# Shaping a nanobody interface against a YCII-related domain

The target was a YCII-related domain-containing protein, with this sequence: MQYLLSVIDDTPDSGTPEEMVDIDVFNEALQTGGHWVFAGGLGGPDTATVIDGRGAQAVFTDGPFVETKEWLSGFWIIEAPDLDAALKLAAAGSKACNRRVEVRPFL

The starting binder was a nanobody (VHH) of 126 residues: QVQLVETGGGLVQPGGSLRLSCTASGWTIKYSNMNWVRQAPGKGLEWLSGINGFNGNTYYADSVKGRFTISRDNAKNTLYLQMNSLQPDDTAVYFCAKSFFFLIGFSGDRDPYSYWGQGTQVTVSS

Co-folded model of the target and the binder:
Amino acid sequence: MQYLLSVIDDTPDSGTPEEMVDIDVFNEALQTGGHWVFAGGLGGPDTATVIDGRGAQAVFTDGPFVETKEWLSGFWIIEAPDLDAALKLAAAGSKACNRRVEVRPFL
Amino acid sequence: QVQLVETGGGLVQPGGSLRLSCTASGWTIKYSNMNWVRQAPGKGLEWLSGINGFNGNTYYADSVKGRFTISRDNAKNTLYLQMNSLQPDDTAVYFCAKSFFFLIGFSGDRDPYSYWGQGTQVTVSS
């Protein structure tokens, strides 16, 4: 079963060299353990554009769909046998990136 | 036991070609963002080319675009750099390097490297 692990941040470009090393080690562990599906870092909310194409003309609005103090800065998609296993992996990921991680199962 | 070992350097005449190889041990390059970087005598490091581990897309510095080709063989755990139309200013030590994975934003150097090889010398002279 697949899970989305969302990295929660409140400061743009706040990663440290130590965090980058720890993330790299965690990523290698996911890969060797067969849990790796995909992952990526995201630009901050100021790089976002919301597109509403439901009307006669598409509407483009700069910025995130909602302005908040915290946002998604990056993510992992993992394969795990159940939620308990996914939460254990997420705890390791949270420690590696020194940030809170939200876990959501795929449908 | 993590290693990157470059081979294939040597002396070549202007206009010549070389193929560099970089073999990884202790880990697999399949999922990694891999790079070629060089250091000319008395100069800093220059990024040349990269390959994205997930989608296989390749990227090149303007100074080598059209002359150099990065590729990999995941079964041999080996990265390659095909260098054509070599000129004396291509003389350098060539390194392969693994990028850190950018999971979060970082204000420092772009594409910082977590593993490096020992380098292989390329000399272009008549």

The site included a helical stretch of the target bearing M20, V21, I23, D24, E28 and Q31, the preceding loop from D13 to T16, and a neighbouring surface formed by W36 and the strand residues V7, F38 to G41 and W76. The nanobody met it mainly through its third complementarity-determining region, CDR3. Residues are numbered sequentially along each chain, not by an antibody scheme.

Computation, not experiment, underlies every structure and binding effect described here. Each candidate was made from the working design, the best variant up to that point, and compared with it.

## The CDR1 edge and the middle of CDR3

Candidate 1 combined Y31S in CDR1 with S107N in CDR3. Y31 had rested against target Q31, while S107 only grazed target D13. The variant was predicted to bind more loosely and was set aside. No reliable pose emerged, so its contacts were unknown. Loss of the aromatic surface may have mattered, but the two mutations could not be separated.

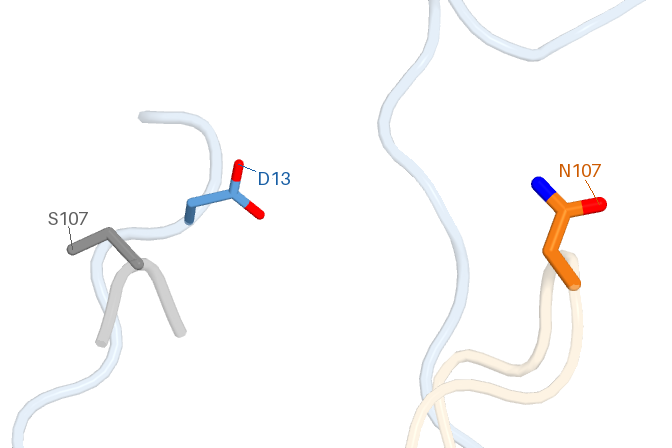
S107N beside target D13, with the variant laid onto the earlier design's pose and the old side chain in gray, the new one in orange and the target in blue. In every panel, a dashed line is a polar contact in that particular model; some don't hold up in repeat predictions, and the text doesn't count them.

Candidate 2 carried L103D and G105R. L103 had nestled against target I23 and W76, and G105 had formed backbone hydrogen bonds with target S14 and G15. The computed verdict was weakened binding, and the complex could not be placed with confidence. Burying a carboxylate among nonpolar groups is costly, and arginine needs far more room than glycine, so either mutation could have been responsible.

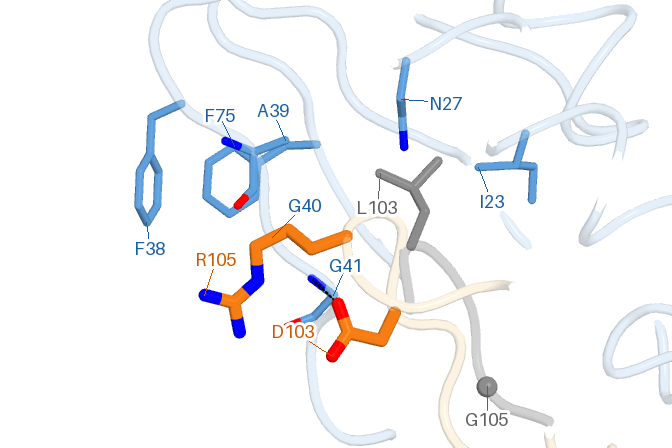
L103D and G105R with target I23, N27, F38 to G41 and F75.

Candidate 3 paired Y31G with F102L. Y31 had touched target Q31, while F102 had leaned on target M20 and made a backbone hydrogen bond with target G41. Together the mutations lowered predicted affinity, leaving the starting design in place. Without a dependable pose, the cause remained open, although this candidate shared the loss of the tyrosine ring with the first.

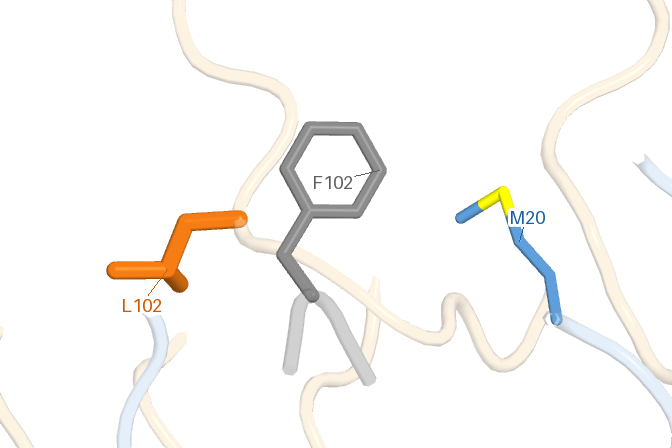
F102L beside target M20, with the variant laid onto the earlier design's pose.

## CDR2 and the nonpolar stretch of CDR3

Candidate 4 introduced F54Q in CDR2 and F100V in CDR3. F54 had lain against target W36, and F100 had covered target M20 and V21. In the model this variant looked like a better binder, and it became the working design.

Q54 now met target F38, and binder Y31 gained contact with target W36. V100 hardly reached target M20, however, and binder F101 lost its backbone hydrogen bond to target D24. One reading is that gains around positions 31 and 54 outweighed a cost on the helix, although neither mutation was tested alone.

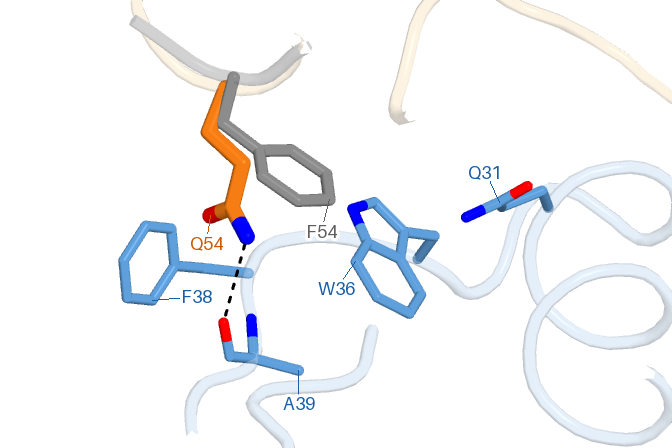
F54Q with target Q31, W36, F38 and A39.

Candidate 5 joined F101L to G105P. F101 had sat against target A39, and G105 had bonded to the backbone of target S14 and G15. The predicted result was a large loss of binding relative to the working design, with no trustworthy pose. Leucine lacks the broad face of phenylalanine, and proline restricts the backbone, so both packing and loop shape may have suffered.

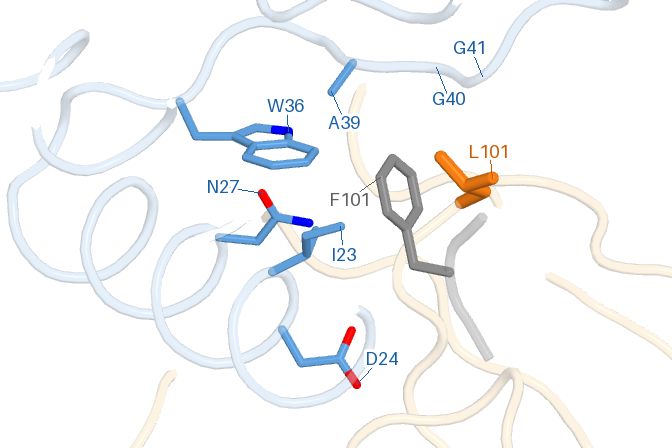
F101L among target I23, D24, N27, W36 and A39 to G41.

Candidate 6 carried Y31F and I104P. Y31 had contacted target Q31 and W36, while I104 had fitted against target G15, I23 and R99. The variant behaved in the calculation as a severely compromised binder, and its placement was uncertain. Y31F removes only a hydroxyl group, whereas I104P removes a branched side chain and a backbone NH. The proline was therefore the likelier cause, on chemical grounds alone.

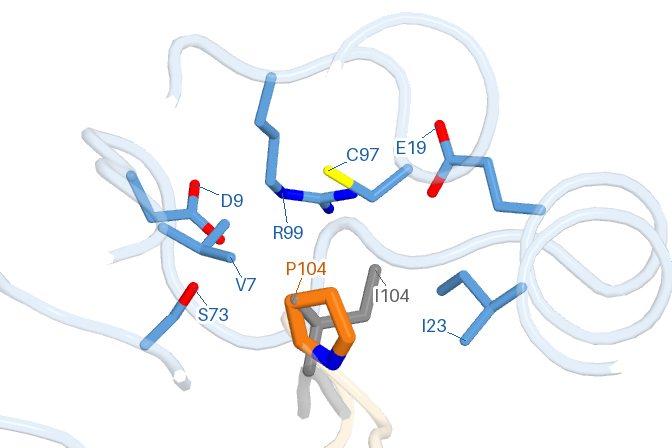
I104P among target V7, D9, E19, I23, S73, C97 and R99.

Candidate 7 combined W27F in CDR1 with F102Q. W27 had only brushed target E28. F102 had touched target M20 with its ring and bonded to target G41 through its backbone. This variant was predicted to bind more tightly, and both mutations were carried forward.

F27 remained marginal to the interface, and Q102 kept the backbone bond while giving up the methionine contact. Binder V100 now settled against target M20, and binder S107 gained a backbone bond with target D13, although binder F106 lost touch with target P17. Position 102 thus appeared to work through its main chain, and a flexible side chain there may have let its neighbours adjust.

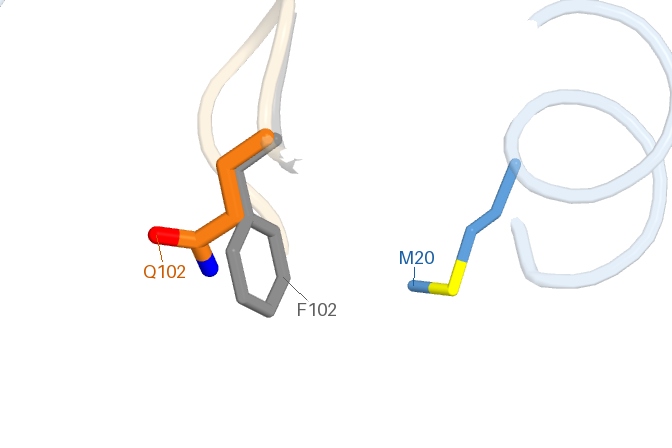
F102Q beside target M20.

## The target's loop and the surface around W36

Candidate 8 introduced T28P and G105A. T28 had hydrogen-bonded to target E28 through both backbone and side chain, and G105 had paired with the backbone of target S14 and G15. Predicted binding was greatly weakened, and the working design stood.

The pose shifted. P28 lay against target Q31 without the threonine's hydrogen bonds, as expected of a residue lacking both a hydroxyl and a backbone NH. A105 kept the glycine's bonds and touched target D13. Elsewhere, binder L103 lost target V7, binder I104 lost target I23, and binder S107 lost its bond to target D13. Either mutation could have helped unseat CDR3.

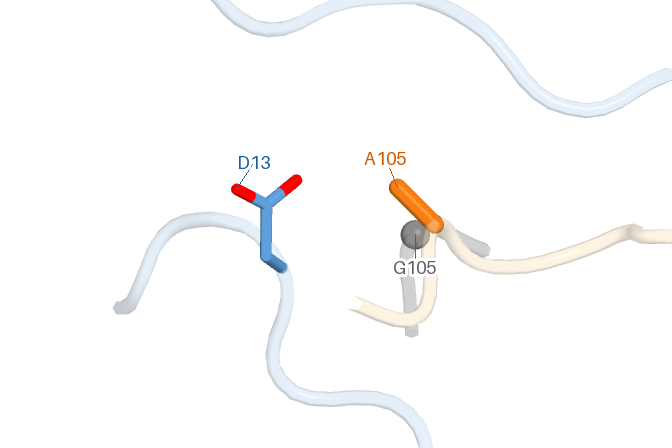
G105A beside target D13.

Candidate 9 paired G105P with S114A. G105 had held the backbone of target S14 and G15, whereas S114 had made only glancing contact with target D24. The pair lowered modelled affinity. P105 retained both backbone bonds and touched target D13, A114 made no lasting contact, and binder I104 again came away from target I23. That this happened with both alanine and proline suggested that extra bulk at position 105 could disturb the adjacent packing.

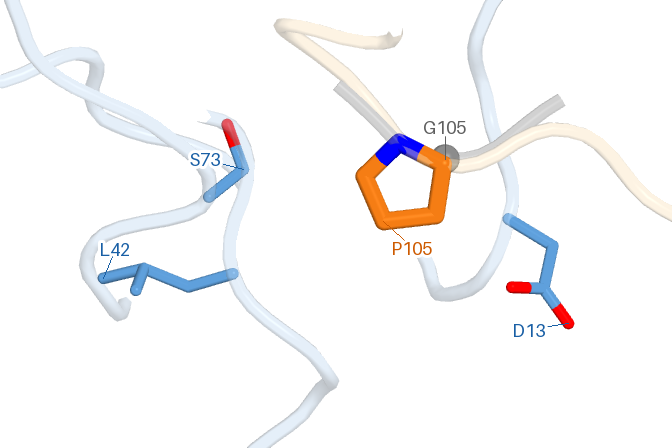
G105P with target D13, L42 and S73.

Candidate 10 carried Y31Q and F101L. Y31 had lain against target Q31 and W36, and F101 against target W36 and A39. In the model it looked like a much worse binder than the working design.

The new glutamine still reached target Q31 and the leucine still reached target A39, but neither held target W36. Binder T28 lost a hydrogen bond to target E28, and binder L103 exchanged target V7 for G40. The two rings had probably covered the tryptophan in a way that the smaller side chains could not.

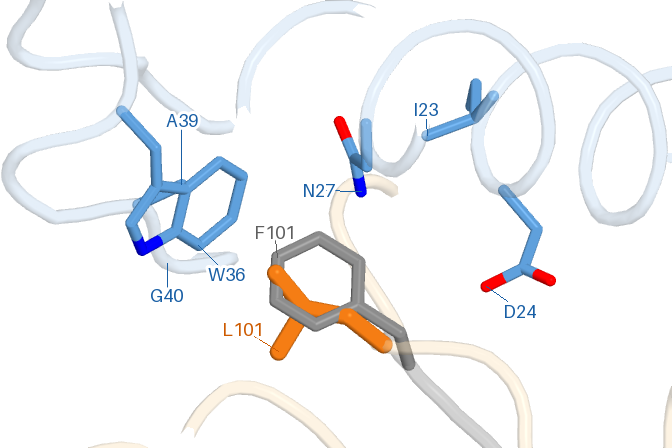
F101L with target I23, D24, N27, W36, A39 and G40.

Candidate 11 combined F106S and S107L. F106 had spread over target G15, T16 and M20, and S107 had made a backbone bond with target D13. The computed result was a loss of binding relative to the working design.

S106 made no steady contact, and binder G105 lost its bonds to target S14 and G15. L107 reached target M20, and binder R110 bonded to the backbone of target G15. These additions apparently could not replace the ring and the close backbone pairing of the two loops.

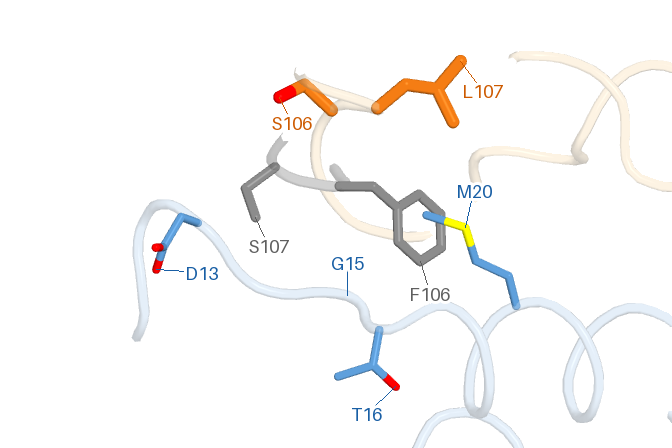
F106S and S107L with target D13, G15, T16 and M20.

## The helix face

Candidate 12 introduced F101R and L103I. F101 had contacted target W36 and A39, and L103 had sat among target V7, I23 and W76. The variant behaved in the calculation as a greatly impaired binder and gave no convincing pose. A charge on a largely nonpolar surface was a plausible cause, although the different branching of isoleucine may also have fitted poorly.

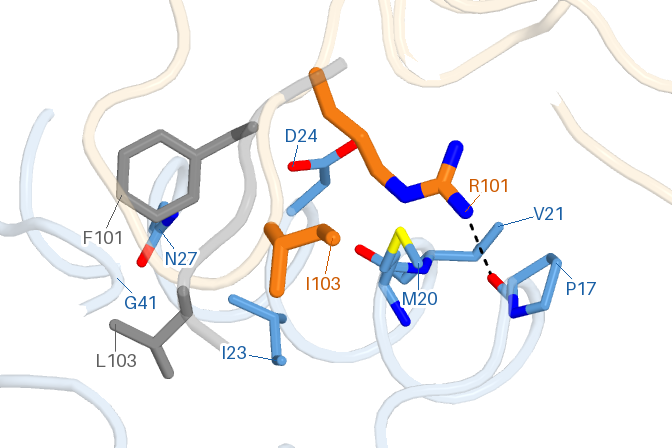
F101R and L103I with target P17, M20, V21, I23, D24, N27 and G41.

Candidate 13 paired I29F with V100F, which returned position 100 to its starting residue. I29 had made no consistent contact, and V100 had touched target M20. The variant was predicted to bind more tightly and became the working design.

F100 spanned target M20 and V21. Binder F101 regained its backbone bond to target D24 and its contact with target G40, while binder T28 added contact with target Q31. The bond to D24 had disappeared with valine in candidate 4, which suggested that the larger ring helped seat CDR3 and that the earlier gain had come despite F100V. F29 stayed off the target, but an indirect contribution could not be excluded.

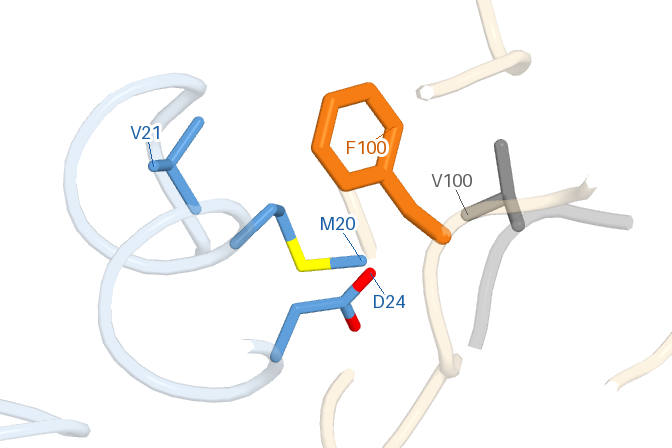
V100F with target M20, V21 and D24.

## The CDR1 rim and the far side of CDR3

Candidate 14 carried T28Y and S107D. T28 had bonded to target E28 and touched target Q31. S107 by now had backbone bonds with target D13 and G15, contact with target S14, and a side-chain bond to the backbone of target G15. The prediction was for weakened binding, so neither mutation was kept.

Y28 retained the backbone bond and lay across target E28, Q31 and T32, but lacked the side-chain bond. D107 merely skimmed target D13, perhaps because like charges repel. The added packing seemed a poor exchange for the bonds made by two small hydroxyl-bearing residues.

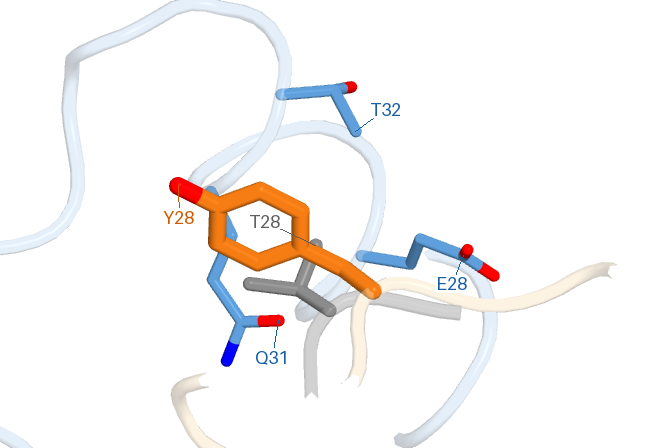
T28Y with target E28, Q31 and T32.

Candidate 15 combined I104Q and S107K. I104 had pressed against target G15, I23 and R99, and S107 had engaged the target loop from D13 to G15. The mutations sharply lowered predicted affinity, and no reliable pose was available to explain it. Glutamine may have been too polar for the isoleucine's place, and lysine too long for the serine's.

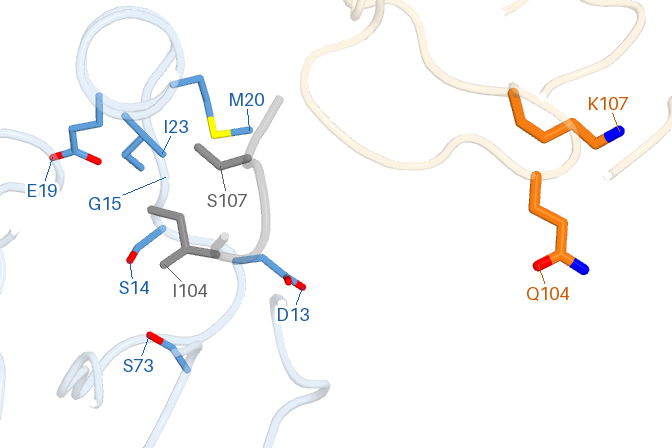
I104Q and S107K with target D13 to G15, E19, M20, I23 and S73, the variant being laid onto the earlier design's pose.

Candidate 16 joined G105P to R110E. G105 had made a backbone bond with target G15, and R110 had rested on target P17. In the model the variant looked like a worse binder than the working design. P105 bonded to target S14 and G15 and touched target D13, whereas E110 made no stable contact. The lost arginine contact, a new negative charge near an acidic site, or strain from proline could each have contributed.

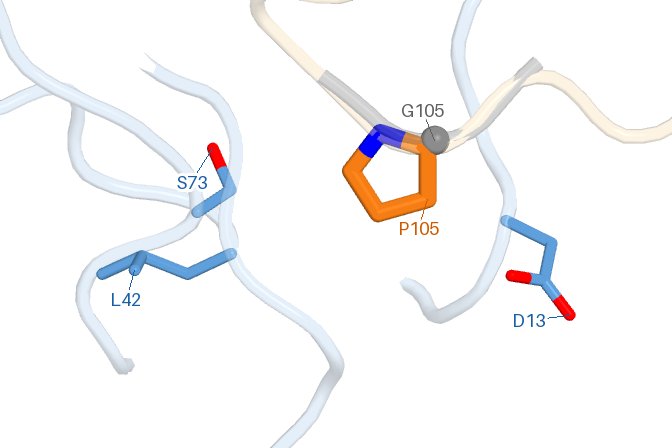
G105P with target D13, L42 and S73.

## The whole interface

The best design overall was candidate 13, which was predicted to bind far better than the start and had a confidently modelled interface. It differed from the start by W27F, I29F, F54Q and F102Q.

Its sequence was: QVQLVETGGGLVQPGGSLRLSCTASGFTFKYSNMNWVRQAPGKGLEWLSGINGQNGNTYYADSVKGRFTISRDNAKNTLYLQMNSLQPDDTAVYFCAKSFFQLIGFSGDRDPYSYWGQGTQVTVSS

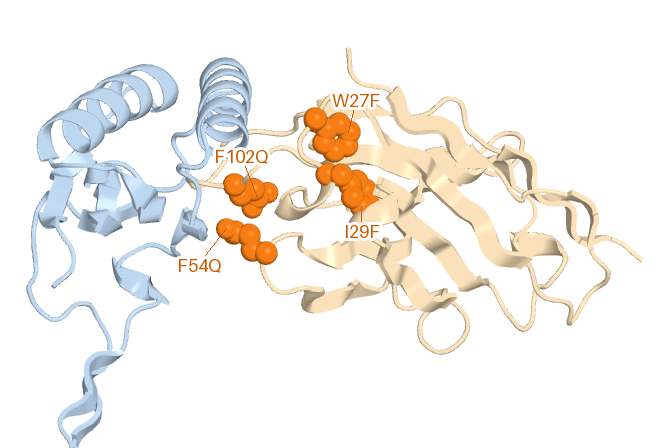
The final complex, with the target in pale blue, the binder in pale orange and the side chains that differ from the start as orange spheres.

Because mutations came in pairs, the preferences of single positions remained inferences. The predictions favored a nonpolar CDR3 core, with aromatic rings at binder position 100 over target M20 and V21, at 101 against target W36, A39 and G40, and at 106 over target G15 to P17 and M20. They also favored aliphatic L103 and I104 around target I23.

Around that core, the favored binder residues were mostly polar. T28 bonded to target E28, Y31 and Q54 both met target W36, and K98, which was never varied, formed a salt bridge with target D24. Position 102 bonded to target G41 through its backbone and needed no ring, while the small G105 and S107 lay close along the target's loop.

The predictions disfavored candidates that put charge or proline into the nonpolar core, removed the rings at binder positions 31, 101 or 106, replaced T28, or enlarged G105 or S107.